Side-chain swaps in a minibinder against a YbaB/EbfC family protein

An arginine surrounded by binder side chains marked the binding site on the target, a YbaB/EbfC family DNA-binding protein from Glycomyces. Beside it lay a nonpolar surface, against which a 66-residue minibinder set its first and third helices. All structures and binding effects here were computed, so experiments might show something different.

Target sequence: MFGEEAIAQQLAEARSALDEVRKAQPDQLVQPVTAEAADGRITVTLGVNGRIERVRFAEERVLKEGTEFLEEELAKAVNAALDARAEALSADVPLPDLEAIGTAVAQIQEQGVRQMRDMSAQISAVMQKLQGGS

Starting binder: PSIYDLLDMQITFLENMGTDPDPERSGRRLVRELREGARRARSPREERILRRAAESVERTVEAMAS

Co-folded model of the target and the binder:
Amino acid sequence: MFGEEAIAQQLAEARSALDEVRKAQPDQLVQPVTAEAADGRITVTLGVNGRIERVRFAEERVLKEGTEFLEEELAKAVNAALDARAEALSADVPLPDLEAIGTAVAQIQEQGVRQMRDMSAQISAVMQKLQGGS
Amino acid sequence: PSIYDLLDMQITFLENMGTDPDPERSGRRLVRELREGARRARSPREERILRRAAESVERTVEAMAS
Repeated sequence: MFGEEAIAQQLAEARSALDEVRKAQPDQLVQPVTAEAADGRITVTLGVNGRIERVRFAEERVLKEGTEFLEEELAKAVNAALDARAEALSADVPLPDLEAIGTAVAQIQEQGVRQMRDMSAQISAVMQKLQGGS
Repeated sequence: PSIYDLLDMQITFLENMGTDPDPERSGRRLVRELREGARRARSPREERILRRAAESVERTVEAMAS
């Protein structure tokens, strides 16, 4: 019904691209990552999904170092956590390739939706002719 | 199922839509799988990819209903 020659070829290309991306992906578990700054007085934890789950200040005294110190050390802790996560995922397939595949498939789906609407309209017109026109 | 499995299921759904005896039901099941995968995603980027895929399949299913 849907996907004459062009759509069928596009889906085959999308599947081939997905298979190549999958073959490049090592099978690894991603663990939460914690990194520190300010000699352990500031810690940042990234969850398995890569979002910051927790920022901890070990003692209230660290807040008295001043805002410039806190800004610098917190940025260090966040970047260290991001780097540690990136290293743990370093053998992973690039996510931009998956995003491009997802976008291409979505575009193919929109073409299919338009074709379904056109076919439904043609069928309805034929059915009305058969029922009403004769 | 991994993000690769889920995207493969989406492609398979599109490939088989013309021969599927109940493509609306198959599509709704796939939407649920994609949304569950997005909830369990390993990164915000994977979550976004899977949620967008779910939205695309849902639009296709809605077009079948109208």

That arginine, target Arg15, met binder helix 1, while helix 3 ran from target Leu95 to Met116. Each variant was made from and compared with the template, the best design so far. Swaps always name binder residues.

Ile11Tyr + Arg45Lys replaced an isoleucine nestled among target Leu11, Ala14, Arg15 and Val105, and an arginine that touched target Leu95 and paired with Glu99. Predicted affinity decreased. No reliable binding geometry emerged, though tyrosine may have been too bulky for the isoleucine's niche.

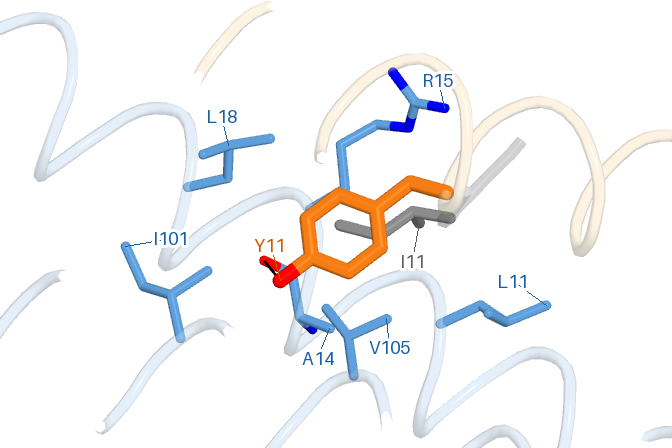
Ile11Tyr near target Leu11, Ala14, Arg15 and Val105, with the old side chain gray, the new one orange and target residues blue. Each close-up shows one of several predicted models, with close polar atoms joined by dashes; some don't hold up in repeat predictions, and the text doesn't count them.

Ile11Glu + Leu14Val changed the same isoleucine and a leucine resting on target Leu11 and Gln109. The result was a predicted loss. The binder's placement was uncertain, but burying a charge among nonpolar groups was plausibly costly, even near target Arg15.

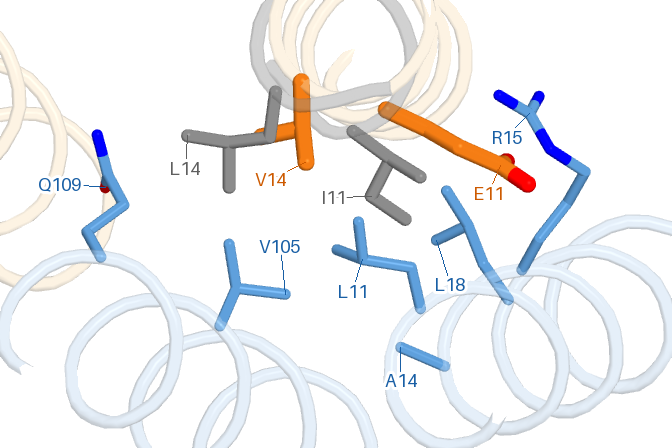
Ile11Glu + Leu14Val, overlaid on the template's pose, near target Leu11, Arg15, Val105 and Gln109.

Tyr4Phe + Gln10Ala + Leu14Ala altered a ring that lay against target Val21, Arg22 and Leu98 and hydrogen-bonded to Gln25. It also trimmed the binder's Leu14 and Gln10, the latter a hydrogen-bond partner of target Gln109. The combination was predicted to diminish binding. Without a dependable model of the complex, lost contact around target Gln109 was only a possible cause.

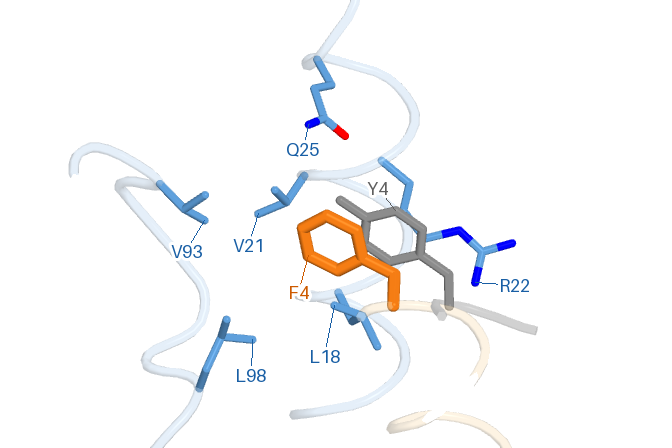
Tyr4Phe among target Leu18, Val21, Arg22, Gln25 and Leu98.

Tyr4Phe + Thr12Asp paired the same ring swap with replacement of a threonine hydrogen-bonded to target Arg15. Predicted affinity increased, and this became the template. Phe4 gave up the hydrogen bond to target Gln25 but added contact with Leu18. Asp12 formed a salt bridge to target Arg15, and binder Asp8 gained one to target Arg22. Both nonpolar packing and charge pairing may have contributed.

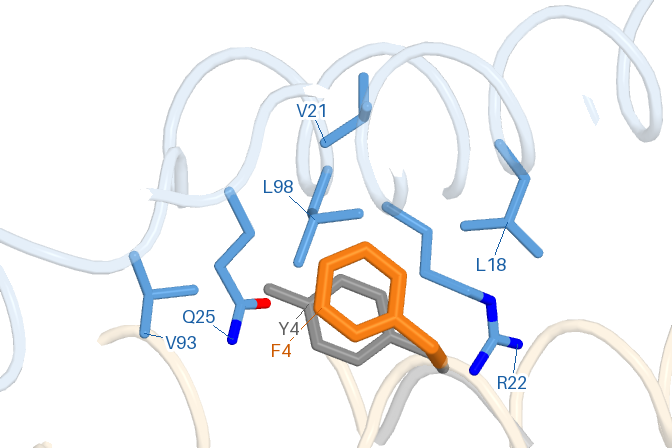
Tyr4Phe beside target Leu18, Val21, Arg22 and Gln25.

Gln10Glu + Ile11Gln + Asp12Trp changed consecutive residues that contacted target Gln109, the niche by Val105, and Arg15, respectively. A large predicted loss followed. The binder could not be placed with confidence, perhaps because the swaps made a nonpolar anchor polar and removed an acid from beside the arginine.

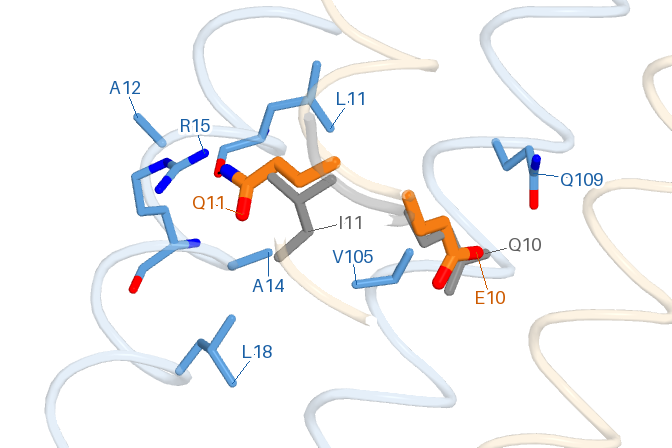
Gln10Glu + Ile11Gln near target Ala14, Arg15, Val105 and Gln109.

On helix 3, Arg45Gln + Glu46Asp shortened residues lying on target Leu95, with the arginine also reaching Pro96 and Glu99. Predicted affinity fell. Gln45 only grazed target Glu99, and Asp46 hardly reached target Leu98, suggesting that length, positive charge or both mattered here.

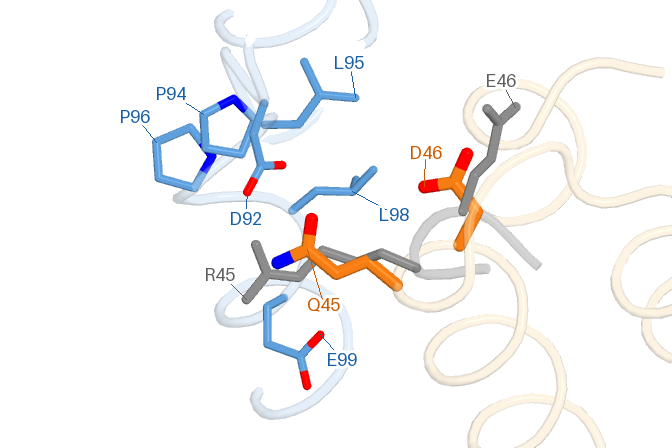
Arg45Gln + Glu46Asp near target Leu95, Pro96, Leu98 and Glu99.

Asp12Ser + Ala63Ser replaced the acid paired with target Arg15 and an alanine against target Val113. This brought a predicted loss. Ser12 made only a hydrogen bond to the arginine, Ser63 scarcely met the valine, and binder Asp8 lost its bridge to target Arg22. Hydroxyls were probably poor substitutes for charge pairing or nonpolar contact.

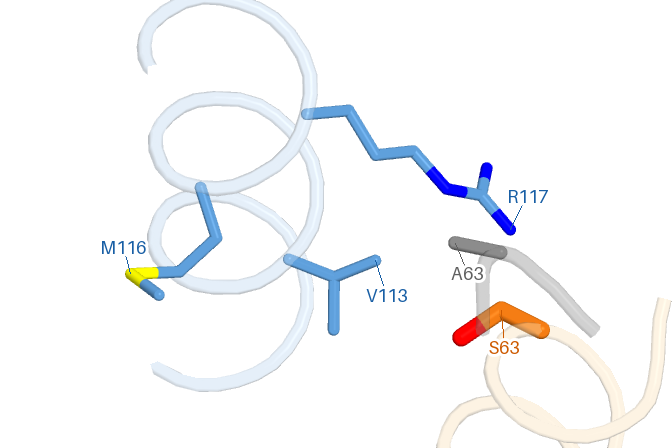
Ala63Ser near target Val113, Met116 and Arg117.

Asp8Glu + Leu14Ala + Met64Leu changed the acid bridging target Arg15 and Arg22, the leucine on target Leu11 and Gln109, and a methionine brushing target Met116. The set was predicted to boost binding and was carried forward. Glu8 kept both bridges, though it remained near the like charge of target Asp19. Ala14 still touched target Leu11, Leu64 settled against target Met116, and binder Ser56 gained a hydrogen bond to target Gln109. The benefit may have been spread across both contacting helices.

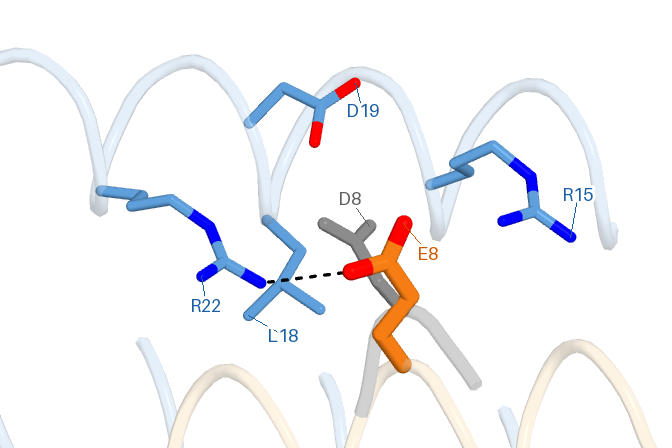
Asp8Glu near target Arg15, Leu18, Asp19 and Arg22.

Asp12Glu + Ser43Asn lengthened another partner of target Arg15 and a loop serine at the fringe of target Leu95. Predicted affinity dropped. Glu12 lost the salt bridge, while Asn43 merely skimmed target Ser90 and Leu95. Position 12 apparently needed a suitable reach as well as a negative charge.

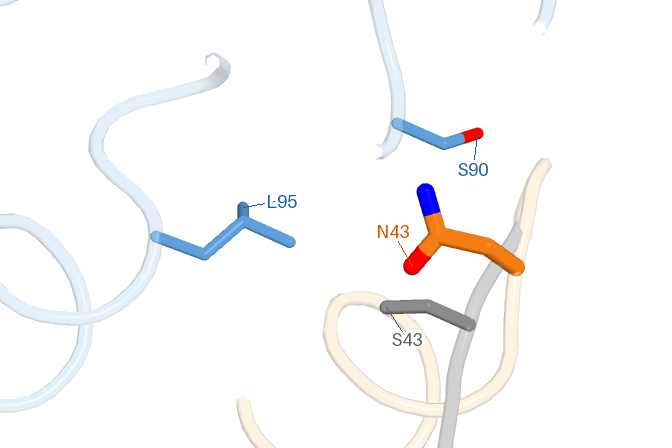
Ser43Asn near target Ser90 and Leu95.

Asp12Met + Glu15Pro + Val57Lys replaced acids paired with target Arg15 and a valine in marginal contact with target Gln109. The predicted loss was large, with no trustworthy bound arrangement. Removing the acids probably hurt, and proline, which lacks a backbone hydrogen-bond donor, may have disrupted helix 1.

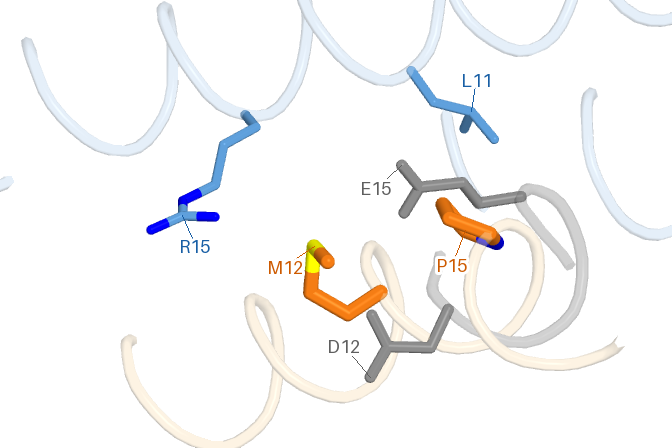
Asp12Met + Glu15Pro near target Leu11 and Arg15.

Leu34Phe enlarged a helix 2 residue that had no lasting contact with the target. It gave a predicted gain and joined the template. Phe34 also stayed off the interface, but binder Phe13, Ala14 and Ser56 gained contacts with target Gln109, while binder Arg48 lost its bridge to target Glu99. The ring may have adjusted how the binder's helices fitted together.

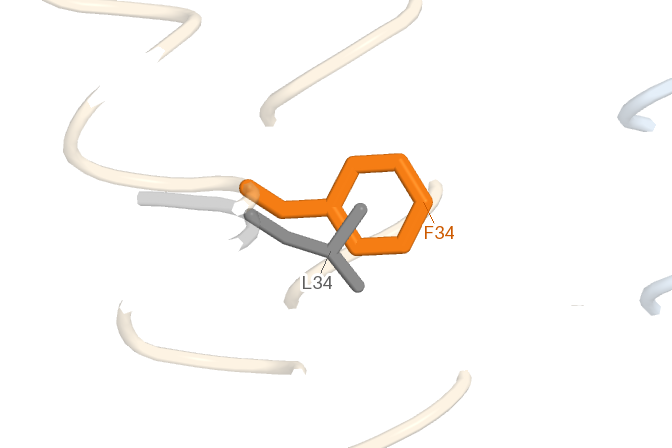
Leu34Phe, with no target residue close enough to draw.

Leu7Asn + Glu15Ile exchanged a leucine against target Leu18 and Leu98 and an acid paired with target Arg15. Predicted affinity decreased sharply. Asn7 retained only target Leu18, and Ile15 lay on target Leu11 with no salt bridge. An amide on a nonpolar patch and a missing charge were both likely liabilities.

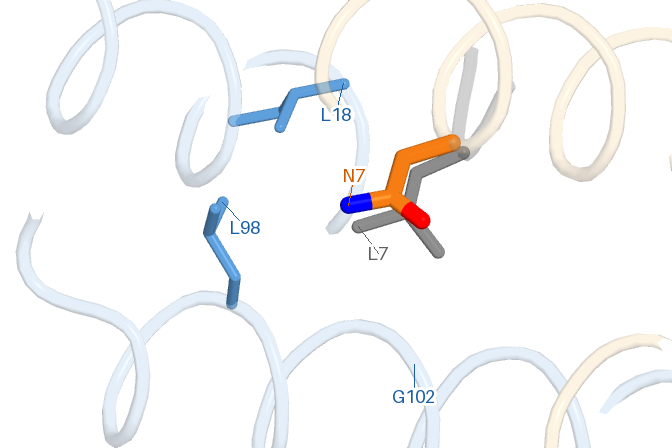
Leu7Asn near target Leu18, Leu98 and Gly102.

Leu7Trp + Ser56Thr enlarged that leucine and the serine hydrogen-bonded to target Gln109. The pair was predicted to diminish binding. Trp7 added contacts with target Ile101 and Gly102 and a hydrogen bond to the Leu98 backbone. However, Thr56 traded its bonds to target Gln109 for contact with Ala106, and binder Thr60 lost packing. Losses along helix 3 may have outweighed the tryptophan's wider reach.

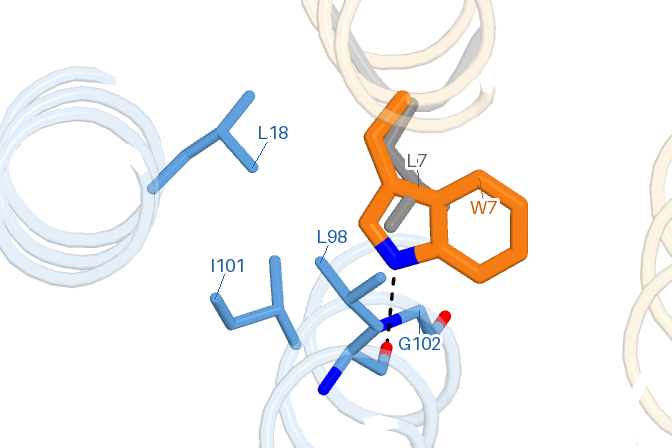
Leu7Trp among target Leu18, Leu98, Ile101 and Gly102.

Gln10Ala + Gly18Met + Gly37Ala replaced the glutamine touching target Val105 and Gln109, along with glycines that made no stable target contact. Predicted affinity was essentially unchanged, so the template stayed. Ala10 had a backbone hydrogen bond with target Gln109, and Met18 reached target Met116 and Met119. Other contacts with target Gln109 disappeared, possibly cancelling the additions.

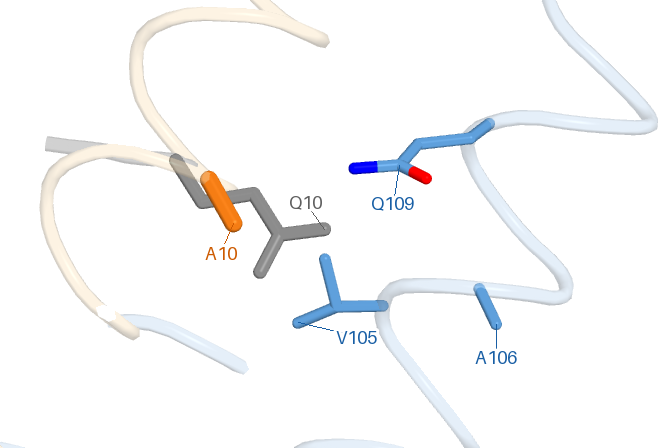
Gln10Ala near target Val105, Ala106 and Gln109.

Pro23Ala + Gly37Ala changed helix 2 residues that both lay off the interface. Predicted affinity rose, making this the template. Neither alanine engaged the target, but binder Arg48 and Arg59 regained salt bridges to target Glu99 and Glu110, respectively. Alanine favors helices, so a steadier scaffold was a plausible explanation.

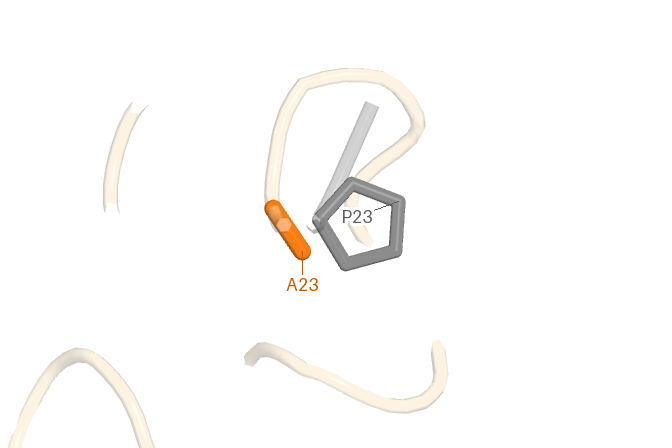
Pro23Ala, with no target residue near enough to show.

Phe4Tyr + Gln10Leu added a hydroxyl to the ring seated among target Leu18, Val21, Pro94 and Leu98, and removed the amide bonded to target Gln109. A large predicted loss resulted. Tyr4 bonded to target Gln25 but left Leu18, Pro94 and Leu98, while Leu10 kept only target Val105. The new hydrogen bond seemingly could not repay the lost packing and the missing amide.

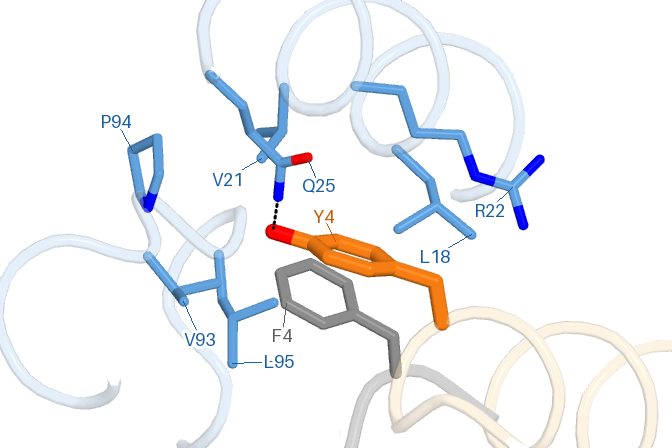
Phe4Tyr near target Leu18, Val21, Arg22, Gln25 and Pro94.

Asp12Glu + Ile49Asn + Ser56Met altered the aspartate paired with target Arg15, an isoleucine on target Leu95 and Glu99, and the serine bonded to target Gln109. Predicted affinity fell steeply. No confident complex was available to explain why, although each swap could have disturbed a separate part of the interface.

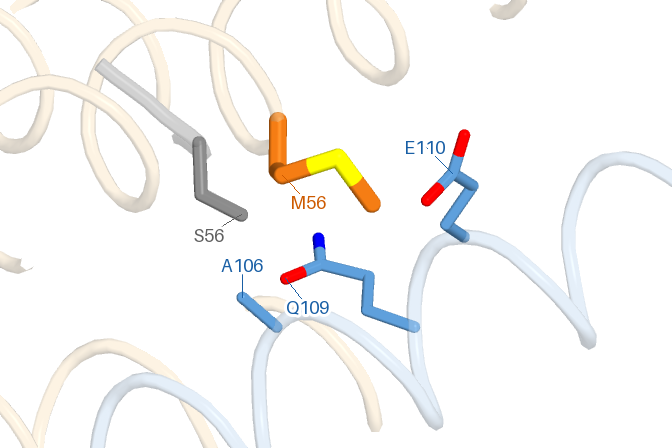
Ser56Met near target Ala106, Gln109 and Glu110.

Gln10His + Ile11Thr + Arg45Met replaced partners of target Gln109, Val105 and Glu99, respectively. These swaps were predicted to diminish binding greatly. The binding geometry was unresolved, but a smaller, more polar residue at position 11 and a lost charge at 45 were plausible causes.

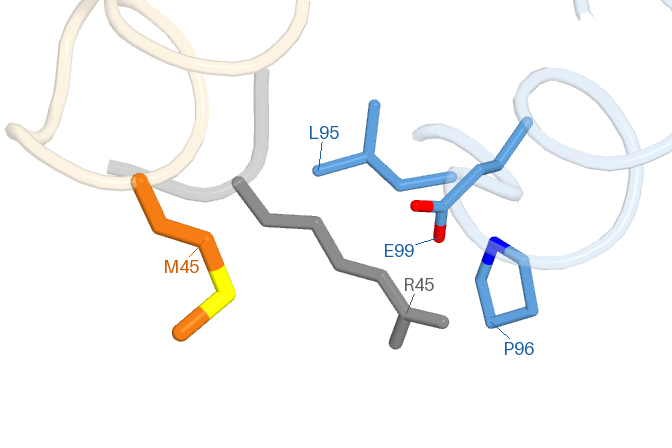
Arg45Met, overlaid on the template's pose, near target Leu95, Pro96 and Glu99.

The best design overall carried Tyr4Phe + Asp8Glu + Thr12Asp + Leu14Ala + Pro23Ala + Leu34Phe + Gly37Ala + Met64Leu. It showed a large predicted gain over the start, with a confidently modelled interface.

Final binder: PSIFDLLEMQIDFAENMGTDPDAERSGRRLVREFREAARRARSPREERILRRAAESVERTVEALAS

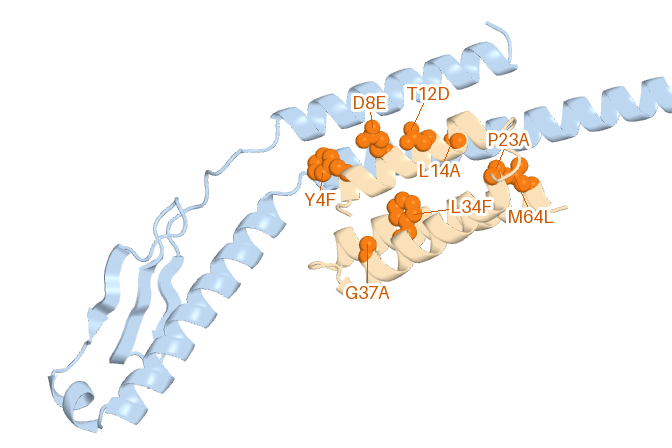
The final complex, with the target pale blue, the binder pale orange and side chains that differ from the start as orange spheres.

The predictions favored a binder with Phe4, Leu7 and Ile11 covering the nonpolar surface around target Leu18, Leu98 and Val105. Alongside them, acids at binder positions 5, 8, 12 and 15 met target Arg15 and Arg22, with aspartate preferred at 12. Binder Gln10, Ser56 and Thr60 supplied hydrogen bonds to target Gln109. On helix 3, arginines including Arg45 faced target Glu99 and Glu110, while nonpolar residues at binder positions 49, 63 and 64 covered target Leu95, Val113 and Met116. Behind the interface, the predictions favored Phe34 and the alanine pair at 23 and 37.

They disfavored variants that put polar or bulky side chains at positions 7 and 11, stripped acids from around target Arg15, replaced binder Arg45 or enlarged binder Ser56. Only Leu34Phe was tested alone, so the other preferences remained inferences from combined swaps.